The binder covered a mostly helical surface on a DUF305 domain-containing protein from Acrocarpospora, where exposed methionine, isoleucine and valine side chains lay among polar and charged residues. All structures were computed, and the effect of each mutation was inferred from modelling rather than measured.

Target sequence: MRWAKILAFAAFLAVGCSGTADAEDPDVRFSLEMITHHRQTLKLADMVKGRSTDTFVTGLATKLRTGERTEIDVMSNWLTMWNMPLPKGATYQMTGSATTADFTALQSRTGPEFDQMWLTTLSKHLTTGVMMAQIVVATGDHAPTGDLARRIVREQRQEIADIGQHLT

Starting binder, a 74-residue minibinder: RERARRRAARLARRLPPEDRRSFLRAVDFYARRYGDDFAELFVEYVSERLSDKALAKLARFYGDLDGGDLEDFF

The two are predicted to dock like this:
Amino acid sequence: MRWAKILAFAAFLAVGCSGTADAEDPDVRFSLEMITHHRQTLKLADMVKGRSTDTFVTGLATKLRTGERTEIDVMSNWLTMWNMPLPKGATYQMTGSATTADFTALQSRTGPEFDQMWLTTLSKHLTTGVMMAQIVVATGDHAPTGDLARRIVREQRQEIADIGQHLT
Amino acid sequence: RERARRRAARLARRLPPEDRRSFLRAVDFYARRYGDDFAELFVEYVSERLSDKALAKLARFYGDLDGGDLEDFF
């Protein structure tokens, strides 16, 4: 009711009621795609319990679960503020990201075999996320999105490097 | 990889001539840092999702980075 009155008054007087954002906008596209990407990260993290005793793996899963959930909330709030629908929770398939086949293969593994496949899958998945963040830093106009993306680049590049060292 | 480089050259034709070198430099950096398969992913992603205007903005952003800033960013 309140929103409809304000928007109706503004829209009648100024055609471009600015309550909606364009999905072609780099900042909007980043939030839409990164939420889905982060949900896949959470699915990977949830698989670690009962399958790994490697403290690097379990520690990384715990860190990702907390941090990525917080970032999903932040980006969801931006999409709501822009009057954009939140992405649906289906498995999103993007080149480089974790696939249904990856999840199926991980489900039947435990111990060091799980650890190696999980770290390899996660490293490729995080690398795709870093790419998306680097692109929105270069192309976006929404300062808080740029700040989040720069943090993702810094933190997840370090996690990718740490995974590489652990697998050596 | 030759494939990533060839695809990047085709995509660069969407850019003003002054921005093409910077874009191709970014692709080469992605390949060096993360491998040829990732560089191809980058080219595919920006080709499918960025307008010509956004692609030019991306190329100019990378062109404004010097070597030290480029290493820190990627």

In the starting model, binder helix 3 lay across target Met131 and Ile135 and reached Glu33. Helix 4 met target Val137 to Asp141, while helix 2 and the C-terminal end approached Gln134 and Arg157. Below, mutated residues always belong to the binder.

Predicted binding after mutating Arg33 to Met in helix 2 and Tyr62 to His in helix 4 was weaker. Met33 removed a like charge near target Arg157, and position 62 gave up only a marginal contact. However, binder Asp72 and Phe74 lost their backbone hydrogen bonds to Arg157, which may have outweighed any relief of repulsion.

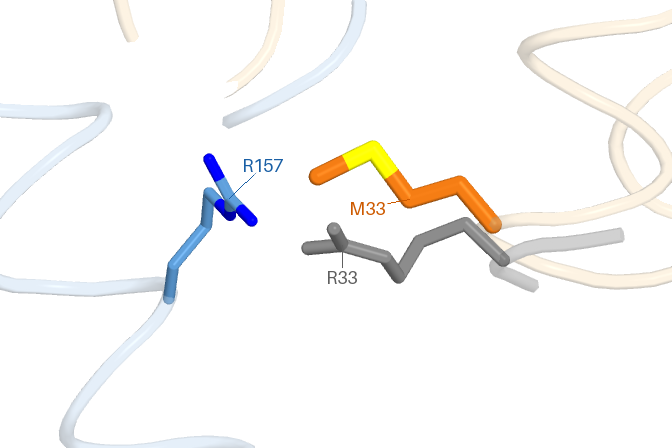
Arg33 to Met beside target Arg157, with the old side chain gray, the new one orange and target residues blue, as in all close-ups. In every panel, a dashed line is a polar contact in that particular model; the text counts only contacts that most of the models share.

The next variant carried Val46 to Asn in helix 3 and Lys57 to Gly in helix 4, and its predicted affinity worsened sharply. Val46 had rested on target Ile135, while Lys57 had hydrogen-bonded to the Thr139 backbone and formed a salt bridge with Asp141. The variant could not be placed reliably on the target, so its contacts were unknown.

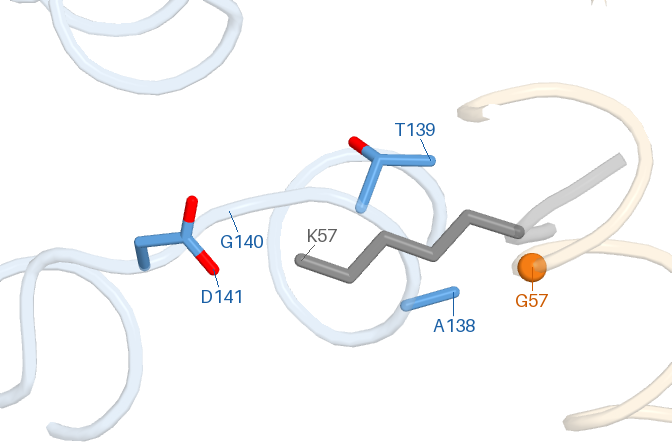
Lys57 to Gly, with target Ala138 to Asp141.

With Tyr34 to Asn in helix 2, Asp37 to Glu in helix 3 and the terminal Phe74 to Leu, computed affinity increased. Asn34 kept little of the packing on target Thr127, and position 37 had no lasting contact either way. Leu74 stopped packing on target Gln134 and shifted its backbone hydrogen bond from Arg157 to Gln134. These contacts did not explain the gain. All three mutations entered the working design.

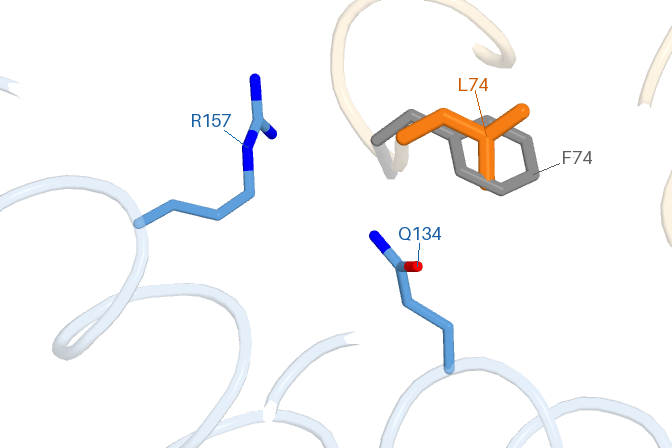
Phe74 to Leu, with target Gln134 and Arg157.

According to the model, Leu50 to Tyr in the loop after helix 3, with Phe61 to His in helix 4, greatly decreased binding. Tyr50 kept target Ile135 and also reached Pro26 and Arg29, while His61 kept Ala138 but lost Val137. A smaller, polar ring probably suited that nonpolar patch poorly, although the tyrosine may also have contributed.

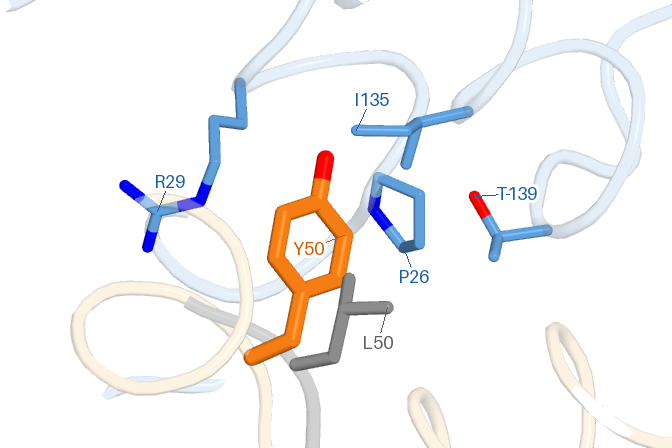
Leu50 to Tyr, with target Pro26, Arg29, Ile135 and Thr139.

Introduced into the working design, Phe73 to Tyr in helix 5 and Leu74 to Ala impaired predicted binding. Tyr73 added a hydrogen bond to the target Gln134 backbone but lost Val137, and Ala74 lost its own bond to Gln134. Again, reduced cover of Val137 accompanied a decline.

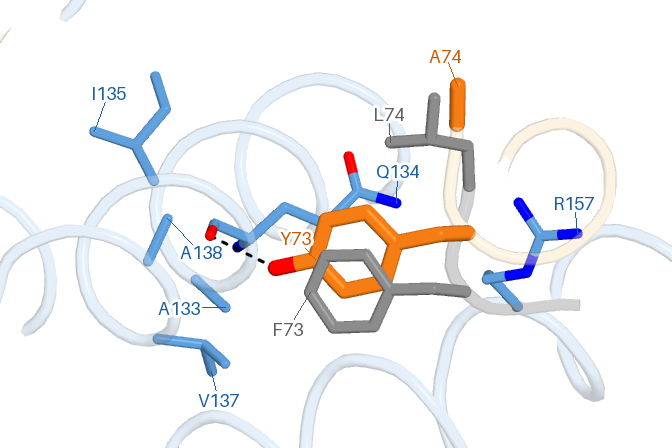
Phe73 to Tyr and Leu74 to Ala, with target Gln134, Val137 and Arg157 among the residues drawn.

Binding after Arg33 to Trp, Tyr45 to Ile in helix 3 and Asp72 to Glu in helix 5 was predicted to be weaker. Tyr45 had hydrogen-bonded to target Glu33 and packed against Met94, Met131, Met132 and Ile135, whereas the shorter isoleucine only grazed Met131 and Ile135. Trp33 gained packing on target Arg157 and Glu72 kept the backbone bond to it, so the vacated space around position 45 seemed the likeliest cause.

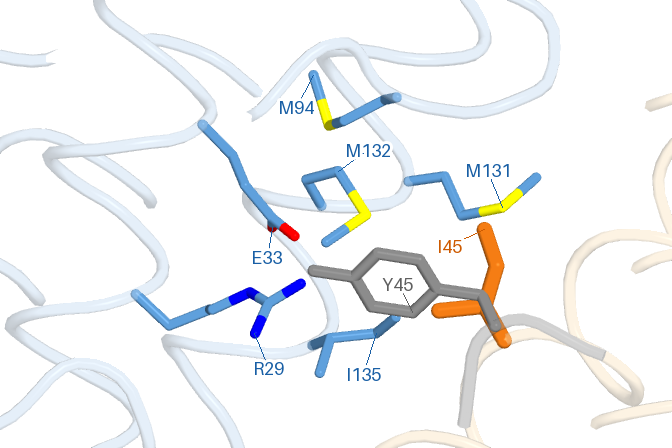
Tyr45 to Ile, with target Glu33, Met94, Met131, Met132 and Ile135 among the residues drawn.

For Phe38 to Tyr in helix 3 with Asp72 to Leu, modelled affinity was roughly maintained. The ring at 38 kept target Thr127 and exchanged Thr128 and Met131 for Lys124. Leu72 still bonded to target Arg157 through its backbone, which requires no particular side chain. Neither mutation was retained.

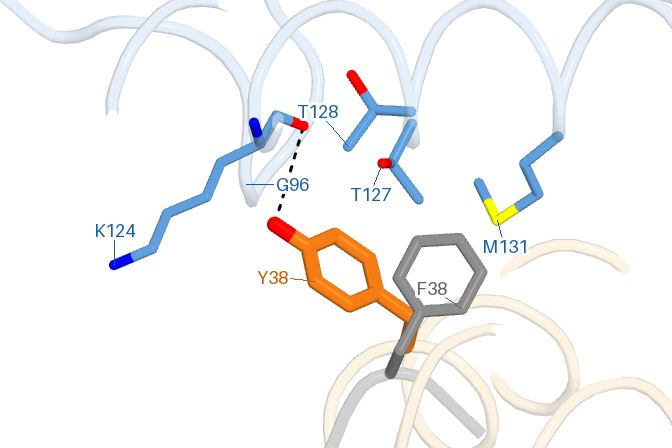
Phe38 to Tyr, with target Lys124, Thr127, Thr128 and Met131 among the residues drawn.

The variant with Tyr30 to Met in helix 2 and Arg49 to Leu in helix 3 showed a large decrease in predicted affinity. Met30 lost the tyrosine's packing on target Met131 and its hydrogen bond to Gln134. Leu49 could not form the salt bridge to target Glu33 and scarcely reached Arg29. Either loss could have been responsible.

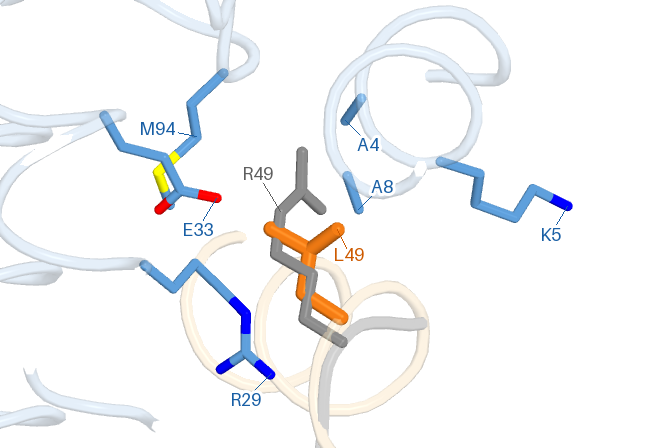
Arg49 to Leu, with target Arg29, Glu33 and Met94 among the residues drawn.

In the model, Ala26 to Gly in helix 2 with Leu41 to Asn in helix 3 increased binding. Position 26 made no consistent contact, and Asn41 only brushed the target loop at Thr95, where leucine had packed. Binder Phe73 gained a backbone hydrogen bond to target Arg157, Phe38 shifted toward Lys124, and Tyr30 lost its bond to Gln134. A small repositioning may have helped, but the contacts offered no clear cause. Both mutations were carried forward.

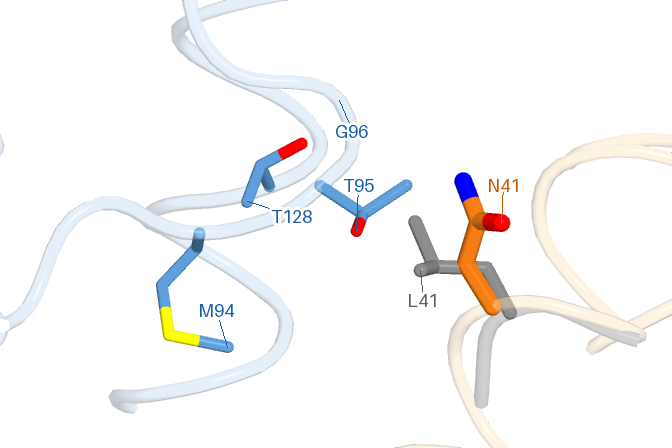
Leu41 to Asn, with target Met94, Thr95, Gly96 and Thr128.

Placed in this new working design, Tyr45 to Glu and Arg49 to Ile severely impaired computed binding. Glu45 hydrogen-bonded to target Tyr92 but kept only Met94 of the former packing partners, and Ile49 lost the salt bridge. Target Glu33 was thus deprived of both partners, and a carboxylate was probably a poor match for the neighboring methionines.

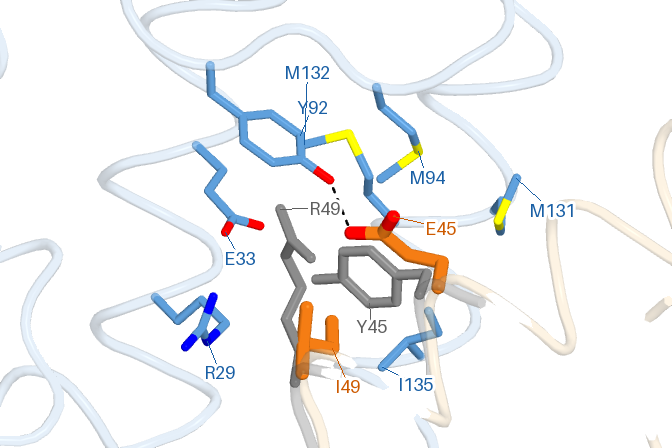
Tyr45 to Glu and Arg49 to Ile, with target Glu33, Tyr92 and Met94 among the residues drawn.

Predicted binding after Ala9 to Glu in helix 1, Val46 to Ala and Lys57 to Arg was about the same. Position 9 lay outside the interface, and Ala46 no longer reached target Ile135. Arg57 preserved the lysine's interactions and added a hydrogen bond to the target Gly140 backbone. This suggested that the earlier Asn46 and Gly57 variant had suffered from polarity at 46 or the missing side chain at 57, more than from losing the valine. The working design was unchanged.

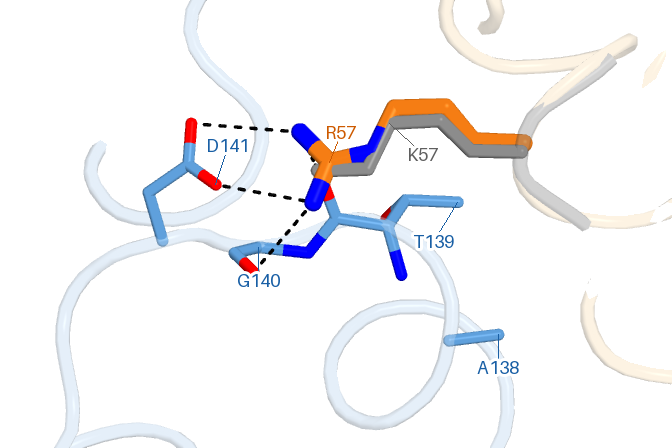
Lys57 to Arg, with target Ala138 to Asp141.

With Phe38 to His and Leu50 to Pro, expected affinity worsened. His38 kept the contacts with target Lys124 and Thr127, but both Pro50 and binder Val46 lost Ile135. Proline restricts the backbone and may have disturbed the end of helix 3.

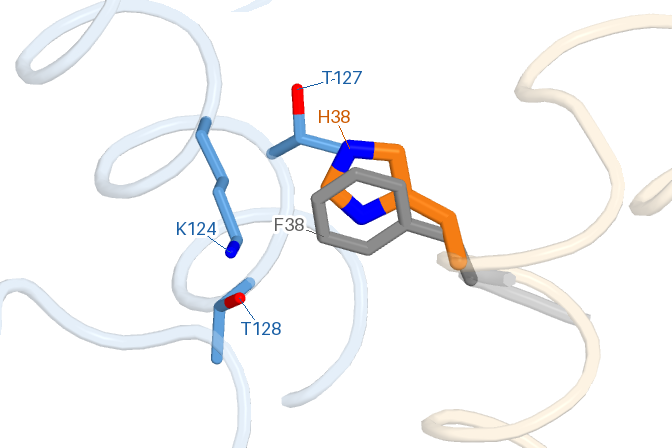
Phe38 to His, with target Lys124, Thr127 and Thr128.

For the variant combining Tyr45 to His and Phe61 to Ile, predicted affinity fell steeply. His45 retained target Met94, Met131 and Ile135 but lost Met132 and Glu33. Ile61, like His61 before it, lost target Val137. Both replacements appeared too short to span the original surfaces.

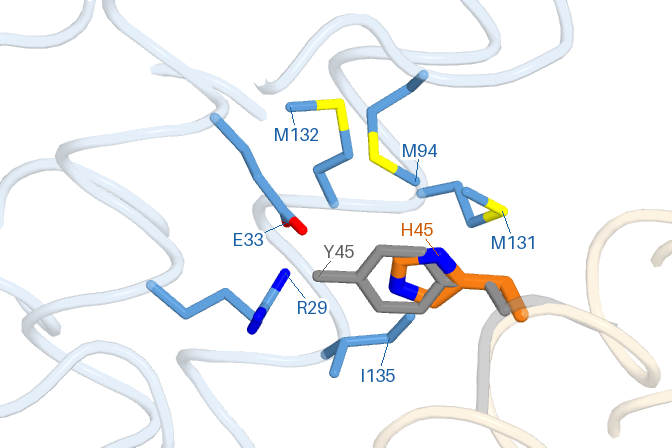
Tyr45 to His, with target Glu33, Met131, Met132 and Ile135 among the residues drawn.

The model indicated that Asn41 to Ser with Tyr45 to Asp decreased binding. Position 41 remained peripheral, whereas Asp45 packed only on target Met94 and placed a negative charge near Glu33. The larger contact loss pointed to position 45.

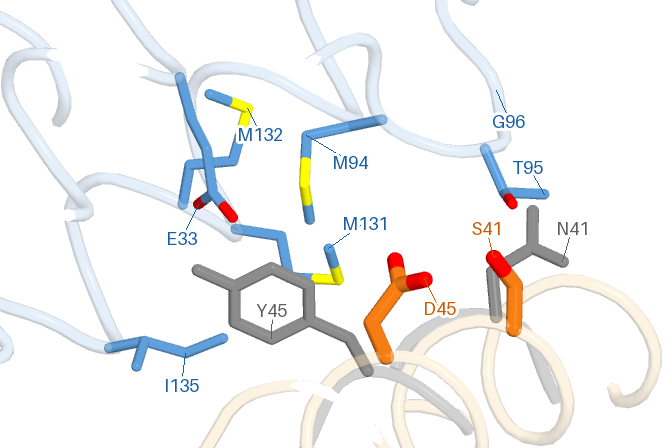
Tyr45 to Asp and Asn41 to Ser, with target Glu33 and Met94 to Gly96 among the residues drawn.

Swapped into the working design, Leu58 to Phe in helix 4, Asp72 to Leu and Leu74 to Gly strongly impaired predicted binding. Phe58 packed more closely on target Ala138 and Thr139, Leu72 reached Arg150, Val153 and Arg154, and Gly74 bonded to Arg157 through its backbone. Meanwhile, binder Tyr30 lost target Met131 and Phe73 lost its bond to Gln134. The added contacts may have reflected a displaced binder rather than a better fit.

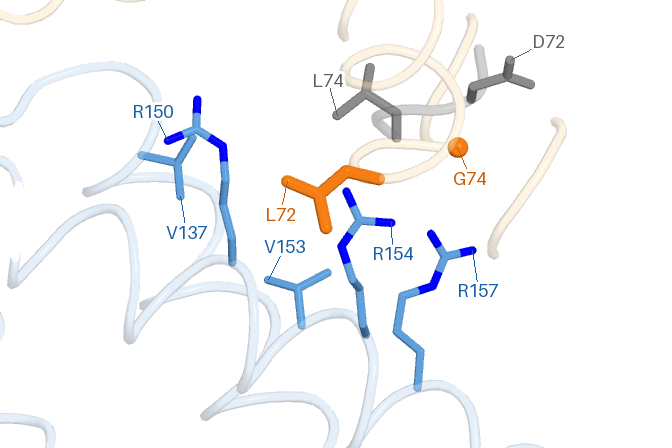
Asp72 to Leu and Leu74 to Gly, with the old binder laid onto the new pose beside target Val137, Arg150, Val153, Arg154 and Arg157.

Modelled binding after Asn41 to Arg, Tyr45 to Phe and Leu74 to Tyr was much weaker. Phe45 kept all four nonpolar partners but, lacking a hydroxyl, lost target Glu33. Arg41 and Tyr74 made only glancing contacts, although the arginine brought a positive charge near target Lys124. The hydroxyl probably mattered, but its effect was not isolated.

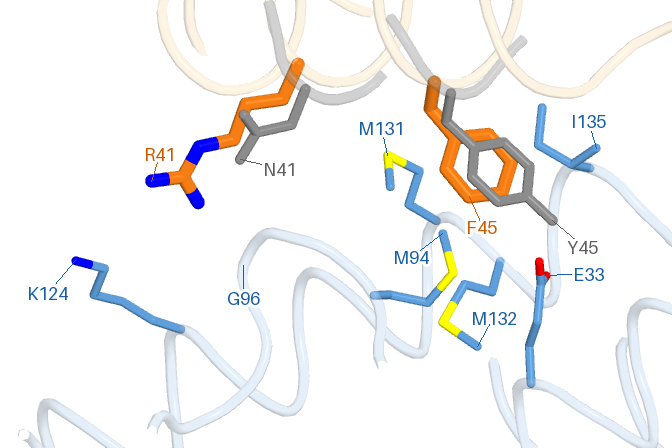
Tyr45 to Phe and Asn41 to Arg, with target Glu33, Lys124 and Met131 among the residues drawn.

Another variant combined Ala54 to Gln in helix 4, Leu58 to Phe and Leu74 to Met, and its predicted affinity worsened greatly. All three gained contacts with the target: Gln54 with Glu24 and Pro26, Phe58 with Ile135 and Ala138, and Met74 with Arg157. The contacts did not account for the decline, though both Phe58 variants fared poorly, consistent with crowding along helix 4.

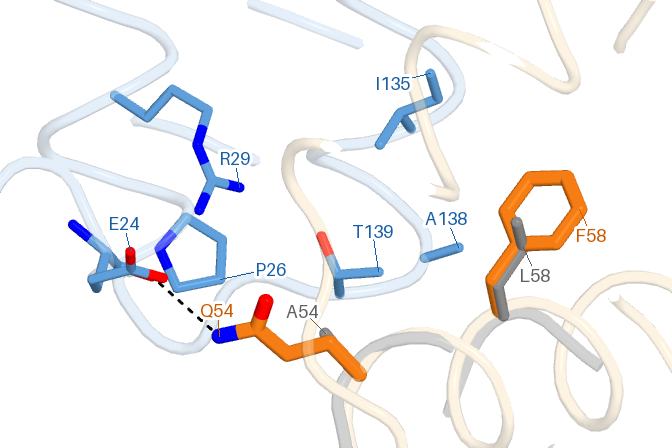
Ala54 to Gln and Leu58 to Phe, with target Glu24, Pro26, Ile135 and Ala138 among the residues drawn.

With Tyr45 to Ile, Arg49 to Trp and Asp72 to Gln, computed affinity was approximately maintained. Ile45 packed on target Met94 and Met131, Trp49 covered Arg29, Glu33, Met94 and Met132, and Gln72 kept the backbone bond to Arg157. The large indole may have filled space left by the tyrosine, offsetting the lost polar bonds to Glu33 and the loss of Val137 by binder Phe61. These mutations were not carried forward.

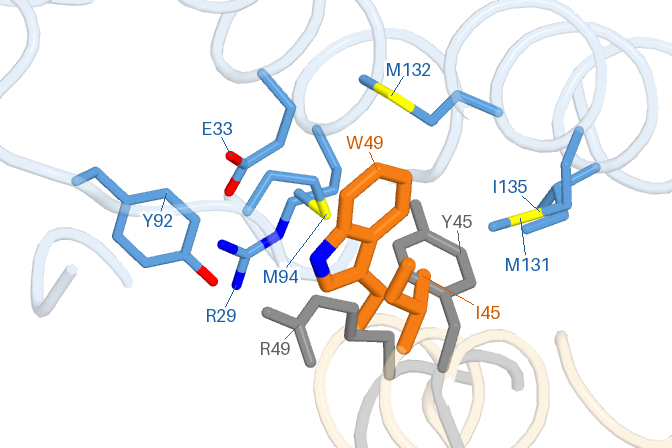
Tyr45 to Ile and Arg49 to Trp, with target Arg29, Glu33, Met94 and Met132 among the residues drawn.

The best design overall carried Ala26 to Gly, Tyr34 to Asn, Asp37 to Glu, Leu41 to Asn and Phe74 to Leu. It was predicted to bind better than the starting design, with a confidently modelled interface.

Final sequence: RERARRRAARLARRLPPEDRRSFLRGVDFYARRNGDEFAENFVEYVSERLSDKALAKLARFYGDLDGGDLEDFL

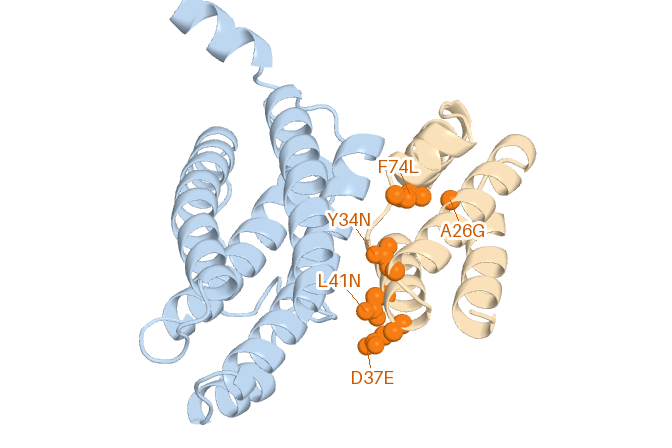
The final complex, with the target pale blue, the binder pale orange and side chains that differ from the start as orange spheres.

Overall, the predictions favored nonpolar cover of the target's methionine cluster and Ile135, bordered by polar anchors. Binder Tyr45 with Arg49 supplied both packing and bonds to target Glu33, and Ile45 with Trp49 was the only comparable alternative seen. Binder Tyr30, Phe42 and Leu50 extended the cover, phenylalanines at 61 and 73 suited target Val137, and lysine or arginine at 57 suited Thr139 and Asp141. Position 72 acted mainly through its backbone, and the favored design had modest polar residues at the peripheral positions 34 and 41. Because mutations were always combined, individual preferences remained inferences. The predictions disfavored acidic residues at 45, smaller side chains at 61, leucine or isoleucine at 49, tyrosine or proline at 50, and added bulk at 58, and extra contacts alone did not signal stronger predicted binding.